Q: An arginine stands on a helix of our target, near a run of strands carrying both charged and greasy side chains. What is this protein?

A: It is the 16S rRNA methyltransferase RsmD from Eubacteriaceae. Every structure and binding effect here is predicted from modelled interfaces, and none is measured.

Q: These are the sequences, the binder being a 64-residue minibinder.

Target: MRIISGSARGKKLYSPKDDSIRPTTDRIKESVFNVINQRIYDSIFIDLFTGSGSIGLEALSRGAEKVFFCDKDTSSINLVKKNLNHTKLDQSKCEIINQEYNDALKTIKTKGLKADIIFLDPPYNIEGLEEIINKIFDLQLMDQQGVLILEHDINRNIDNNMIKYECIGNKKYGNTGIKIFRNKVAK

Starting binder: MEMSDAEIAALLSSLESEETRLRHRLRRAGSSGGSAADDDRAELERLFRIISALERRLYSNDDQ

The predicted pose of the binder on its target:
Amino acid sequence: MRIISGSARGKKLYSPKDDSIRPTTDRIKESVFNVINQRIYDSIFIDLFTGSGSIGLEALSRGAEKVFFCDKDTSSINLVKKNLNHTKLDQSKCEIINQEYNDALKTIKTKGLKADIIFLDPPYNIEGLEEIINKIFDLQLMDQQGVLILEHDINRNIDNNMIKYECIGNKKYGNTGIKIFRNKVAK
Amino acid sequence: MEMSDAEIAALLSSLESEETRLRHRLRRAGSSGGSAADDDRAELERLFRIISALERRLYSNDDQ
Repeated sequence: MRIISGSARGKKLYSPKDDSIRPTTDRIKESVFNVINQRIYDSIFIDLFTGSGSIGLEALSRGAEKVFFCDKDTSSINLVKKNLNHTKLDQSKCEIINQEYNDALKTIKTKGLKADIIFLDPPYNIEGLEEIINKIFDLQLMDQQGVLILEHDINRNIDNNMIKYECIGNKKYGNTGIKIFRNKVAK
Repeated sequence: MEMSDAEIAALLSSLESEETRLRHRLRRAGSSGGSAADDDRAELERLFRIISALERRLYSNDDQ
């Protein structure tokens, strides 16, 4: 996996030896950033299940003002830190949160900020995916004009009717789905 | 008015650029904005409605 664009373009990212996220990951990352291209500069960005930091680091490279890197796994957080050092991206714009998503969301809430972009790539079989999204809504963590991007297994049943944001689009890339959510339009 | 997907994408890109500009201005102003910030917030709400409608037109054809 590598940085596709911006100040760190072309830098190869350290990743786990497990190749479970393979060639389609670069295509999926490019597609996600095409959707949010005009929103990244000076943005507040949350990478809630950051893993190696691939998405959050790409956002930093493209000019995000602040990126939250969240993961419960200490090895993932160490990998994010290693990649930050390797890419030489501005670490003053990084908030690293080594907490399970419930606690991470509460920690972000205490910062008094609203995110412009929220990215979710949770574990394949995570329980309560709709509830995770609704917790973000209930905590008011997304700016009114913000966008939430969900990466999910294409075979995962996701009930949009249970989600408090409006699903405005879906994209398919082999076995991976991308759902795009925004705040509902008033009235 | 009938717009092609390419025309919708171009308009969307332009409106999103304007939305980003206003959002950045409001963030820099913080809590001290006064009536100028109120005008910017009203414009953001208007842009949000238009952008959301265009996004639905552009992205709805990718439904599963």

The first step is E16Q, in the binder's first helix. E16 has no contacts to describe, since the starting design finds no reliable position on the target. Can the variant out-bind it?

A: Yes, it is predicted to. The binder now settles into place, with Q16 against the target's Q38 and R39. A neutral amide may suit that polar patch, though these contacts don't explain why glutamate fares worse beside an arginine. E16Q is carried forward.

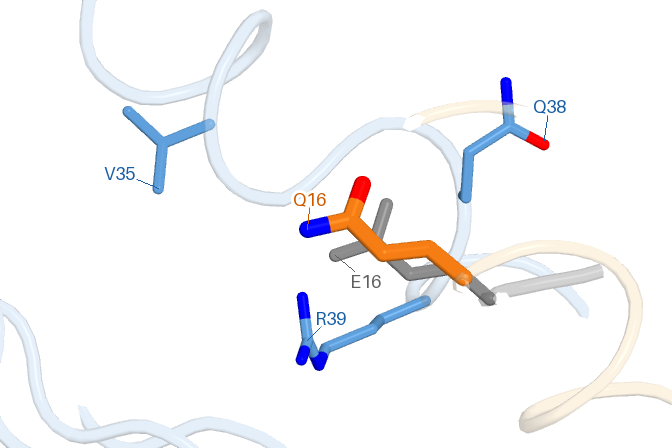
E16Q beside target V35, Q38 and R39, with the old side chain gray, the new one orange and target residues blue. Only one of the repeated predictions is pictured each time, with dashes for its possible hydrogen bonds; a bond that most other predictions lack is treated as absent in the text.

Q: In the binder's second helix, R56 forms a salt bridge with target E166 and rests against I168. Would R56K make the binder better?

A: Probably, yes. K56 keeps both contacts and also lies against E166, so the slimmer lysine may fit this strand more closely. Elsewhere, binder R23 and L44 reach target D143 and Q145, while binder R27 loses a backbone hydrogen bond to target D42. This becomes the best design so far.

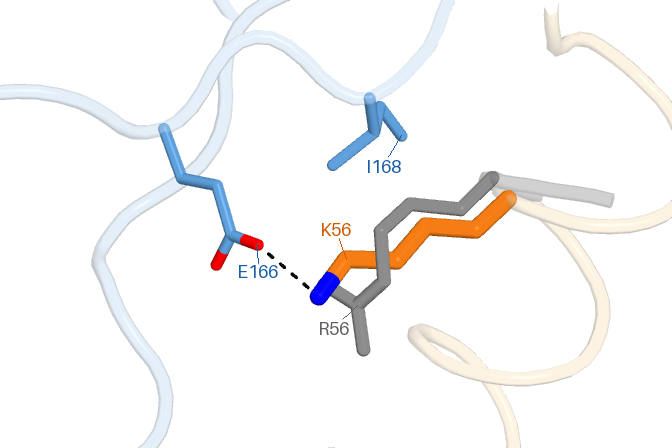
R56K with target E166 and I168.

Q: Binder F48, in the same helix, nestles among target Q145, R182, N183 and V185. What happens to affinity with F48P?

A: Predicted affinity falls sharply, and the binder has no dependable placement. Losing the broad aromatic surface is a likely cause, and proline may also disrupt the helix. F48 stays.

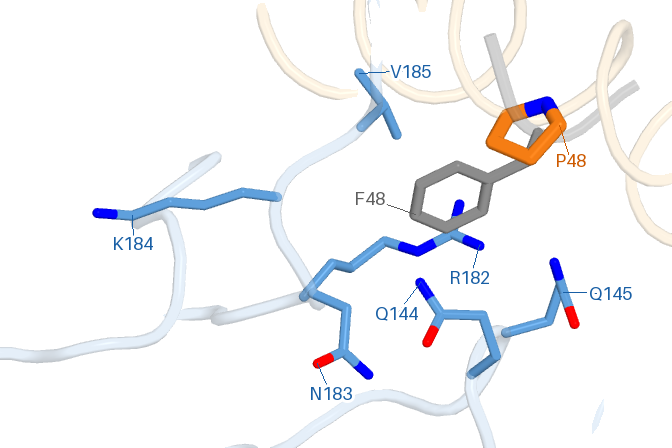
F48P with target Q145, R182, N183, V185 and their neighbours.

Q: Binder Q16 leans on target Q38 and R39. Is Q16M an upgrade?

A: No, it is predicted to be a large downgrade, with no settled complex. Methionine has similar reach but no amide, which suggests that this polar patch needs more than a side chain of suitable length.

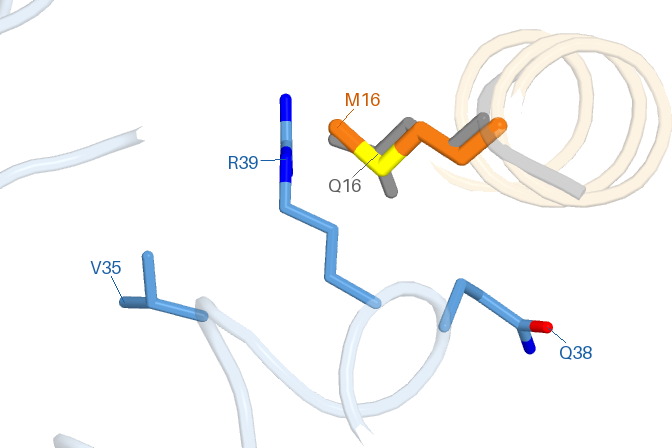
Q16M near target V35, Q38 and R39.

Q: In the second helix, binder L44 touches target Q145, while E55 forms salt bridges with target R39 and R182 and contacts I168. After L44F and E55L together, how well does it bind?

A: Probably less well than the best design so far. F44 still meets Q145 and L55 still meets I168, but the salt bridges vanish, and several first-helix contacts shift. Leaving the arginines without this acidic partner is the likely cost, although the edits aren't separated. Neither is kept.

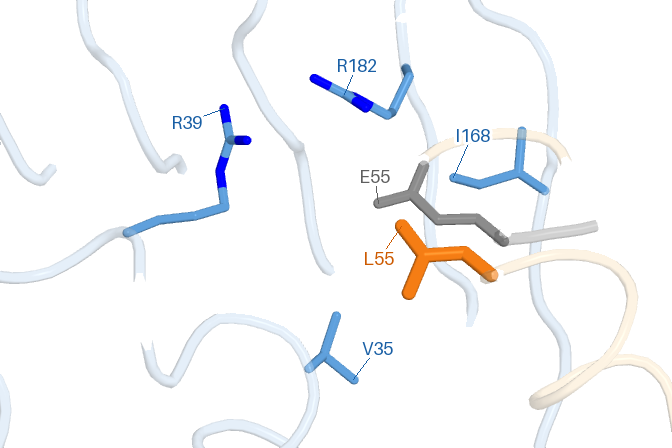
E55L with target V35, R39, I168 and R182.

Q: Binder Q16 contacts target Q38 and R39. At the binder's tail, Q64 makes a backbone-to-backbone hydrogen bond with target K172 and lies against Y173. If we introduce Q16E and Q64D, should we expect improvement?

A: No, expect a steep decline. E16 still touches Q38 and even forms a salt bridge with R39, but D64 only grazes Y173 and loses the K172 bond. Binder R23 and L44 also let go of target D143 and Q145. Either edit could be responsible, and a new salt bridge evidently doesn't guarantee a better design.

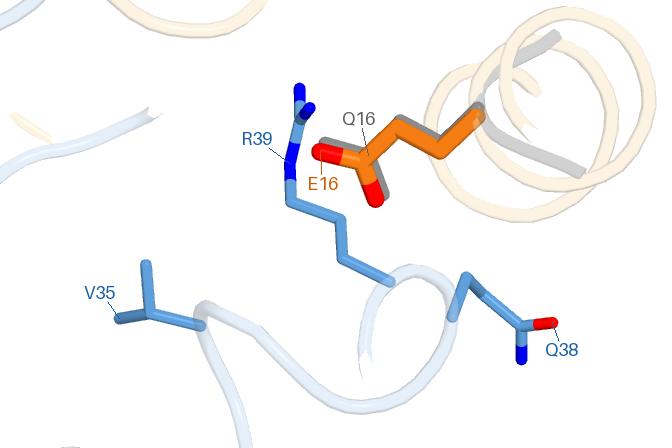
Q16E with target V35, Q38 and R39.

Q: Binder R27, in the first helix, has a salt bridge to target D116. Can the R27S variant out-bind the best design so far?

A: No, it is predicted to fall far short, and its position on the target becomes uncertain. Serine is short and uncharged, so it presumably cannot hold that loop aspartate.

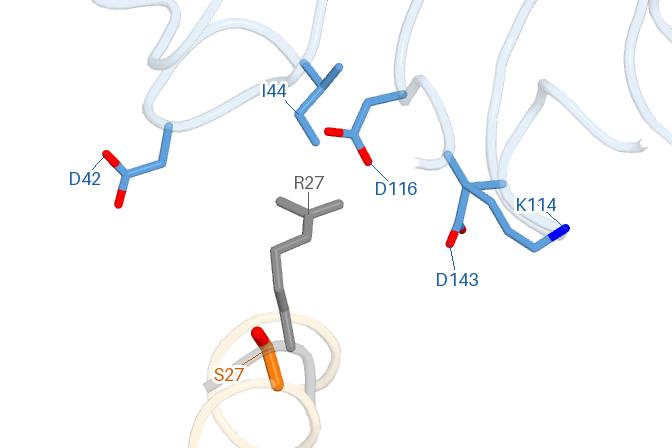
R27S near target D42, D116 and D143.

Q: Would R27K, at that same bridge to D116, make the binder better?

A: Probably not; it looks worse, though less so than serine. K27 holds no lasting contact with the target, and binder R23 and H24 lose contacts with target D143 and Y41. Positive charge alone seems insufficient here. Arginine's longer reach and broad hydrogen-bonding tip may be what D116 needs.

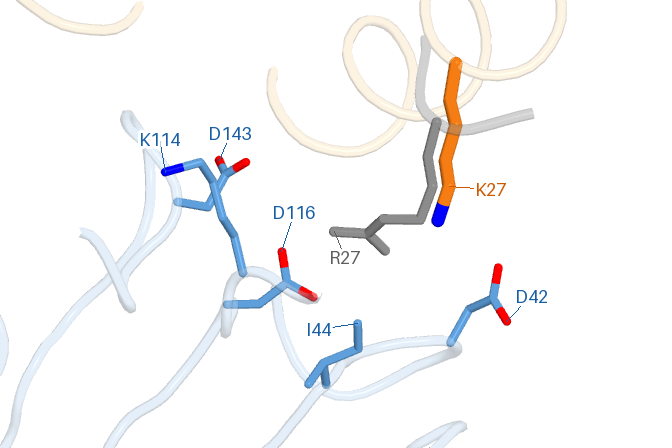
R27K near target D42, D116 and D143.

Q: Now R27H comes with D63P, replacing the bridge to target D116 and a tail aspartate that just brushes target K172. What happens to affinity?

A: Affinity is predicted to fall. Neither new residue keeps a steady contact. Binder H24 gains contact with target Y41, but R23 leaves target D143, and binder Y59 loses its backbone hydrogen bond with target N170. Short, mostly neutral histidine probably cannot replace arginine, and proline may disturb the tail. Both are dropped.

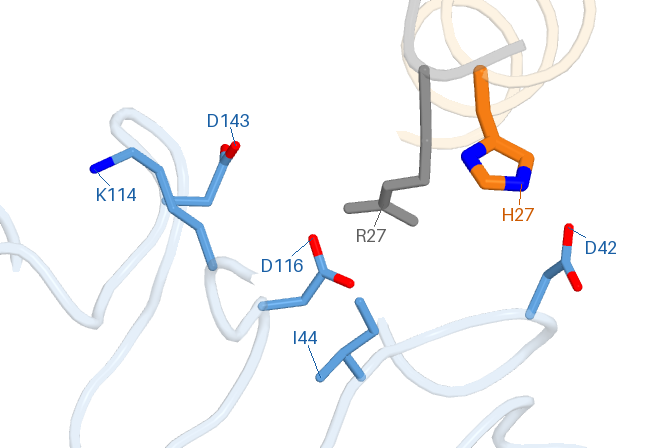
R27H near target D42, D116 and D143.

Q: Binder F48 fills the patch around target Q145, R182, N183 and V185, and K56 engages target E166 and I168. Is F48A with K56Q an upgrade?

A: No, the prediction is a severe downgrade, with no trustworthy binding arrangement. Alanine removes the ring and glutamine removes the charge facing E166. The blame can't be divided, but alanine suits helices, so this would fit the ring itself mattering in the proline variant too.

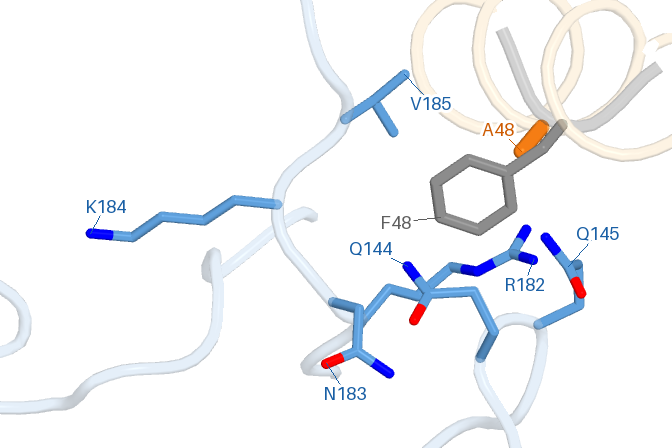
F48A with target Q145, R182, N183, V185 and their neighbours.

Q: Binder I51, in the second helix, only skims target R39 and R182. S60, in the loop beyond, has no consistent contact. After I51V and S60N, how well does it bind?

A: Probably better than before. V51 remains marginal, while N60 hydrogen-bonds to target N170 and to the backbone of I168 and N170. Binder Q16 loses target R39, and R23 loses target D143. An amide that can both donate and accept hydrogen bonds suits a strand edge, making N60 the likelier contributor, though it isn't tested alone. Both edits join the best design so far.

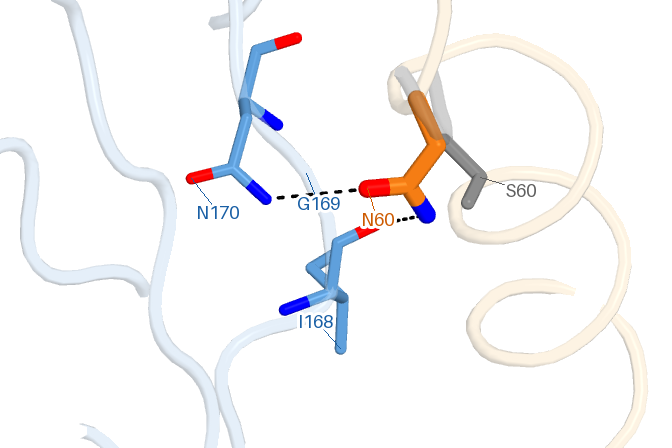
S60N with target I168, G169 and N170.

Q: Binder S17, in the first helix, makes glancing contact with target Q38. If we introduce S17T, should we expect improvement?

A: No, expect no meaningful change. T17 hydrogen-bonds to Q38, but an exposed bond may gain little over bonding with water. S17 stays.

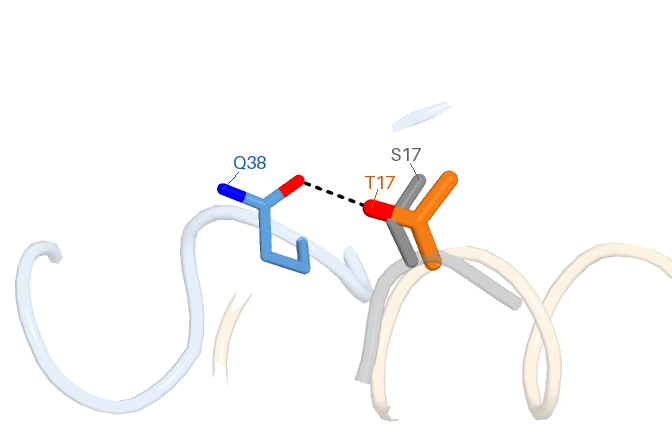
S17T beside target Q38.

Q: In that helix, binder T20 hydrogen-bonds to the backbone of target Q38, and R23 rests on target D116, forming a salt bridge. Can T20V with R23S out-bind the best design so far?

A: Yes, the prediction says it can. V20 lies against target R39, and S23 lightly touches D143 and Q145. Binder R27 adds a salt bridge to target D143, Y59 bonds to the backbone of target V35, and D63 meets target Y173. Valine may suit the greasy stem of R39, and removing R23 may free R27 to serve both aspartates. Neither edit is isolated, and both are carried forward.

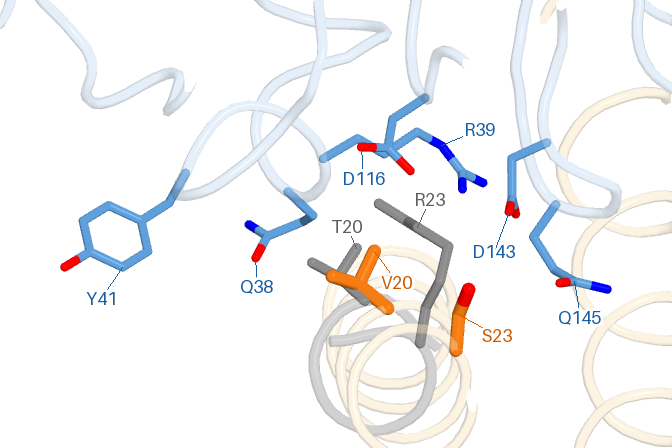
R23S and T20V with target Q38, R39, D116, D143 and Q145.

Q: Binder E55 still bridges target R39 and R182 and touches I168. Would E55I make the binder better?

A: Probably not; it looks far worse, and no convincing complex forms. Like leucine earlier, isoleucine offers the arginines no countercharge, which is the likely problem. Its branching may also strain the helix. E55 stays.

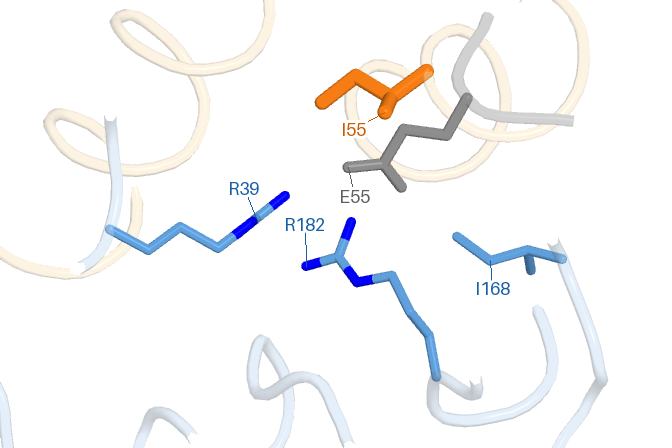
E55I, laid onto the earlier design's pose, with target R39, I168 and R182.

Q: Binder N61, in the tail, has only faint contact with target N170 and K171. What happens to affinity with N61D?

A: Predicted affinity holds steady. D61 pairs backbone to backbone with N170, lies against K171 and bonds to the backbone of K172, while binder D63 loses target Y173. The tail may simply be trading one grip for another, and the edit isn't kept.

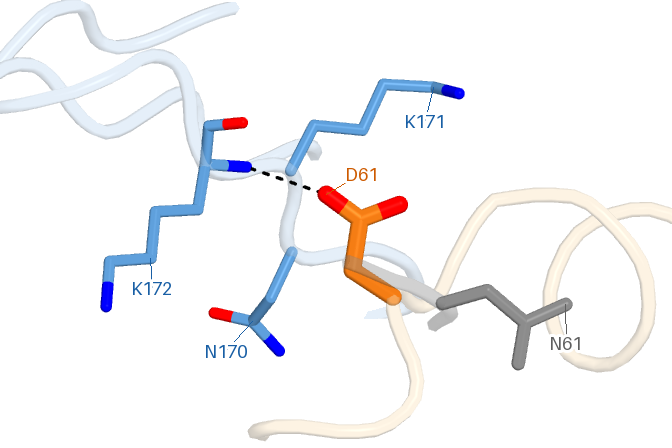
N61D with target N170, K171 and K172.

Q: Which design comes out best overall?

A: The one carrying E16Q, T20V, R23S, I51V, R56K and S60N. It is predicted to bind far better than the start, with a confidently modelled interface.

Final binder: MEMSDAEIAALLSSLQSEEVRLSHRLRRAGSSGGSAADDDRAELERLFRIVSALEKRLYNNDDQ

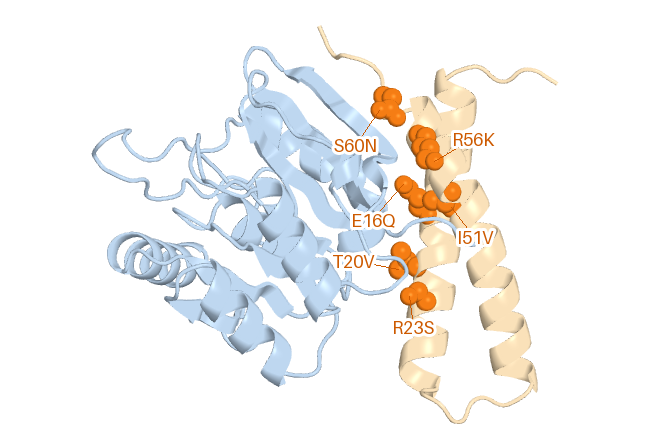
The final complex, with the target pale blue, the binder pale orange and side chains that differ from the start as orange spheres.

Q: What does this target want from a binder?

A: The predictions favor well-placed charges around an aromatic anchor. On the binder, that means arginine at 27 for target D116 and D143, glutamate at 55 for R39 and R182, lysine at 56 for E166, and phenylalanine at 48 against Q145, R182, N183 and V185. They also favor glutamine at 16 beside target Q38 and, on evidence from paired edits, asparagine at 60 along the strand, valine at 20 and a small residue at 23. Binder E19 and Y59 are untested, but in the model E19 also bridges target R39 and R182, and Y59 rests on target V35, K171 and I180.

The predictions argue against greasy replacements at 16 or 55, shorter side chains at 27 and losing the ring at 48. Extra hydrogen bonds at 17 or 61 bring no expected gain.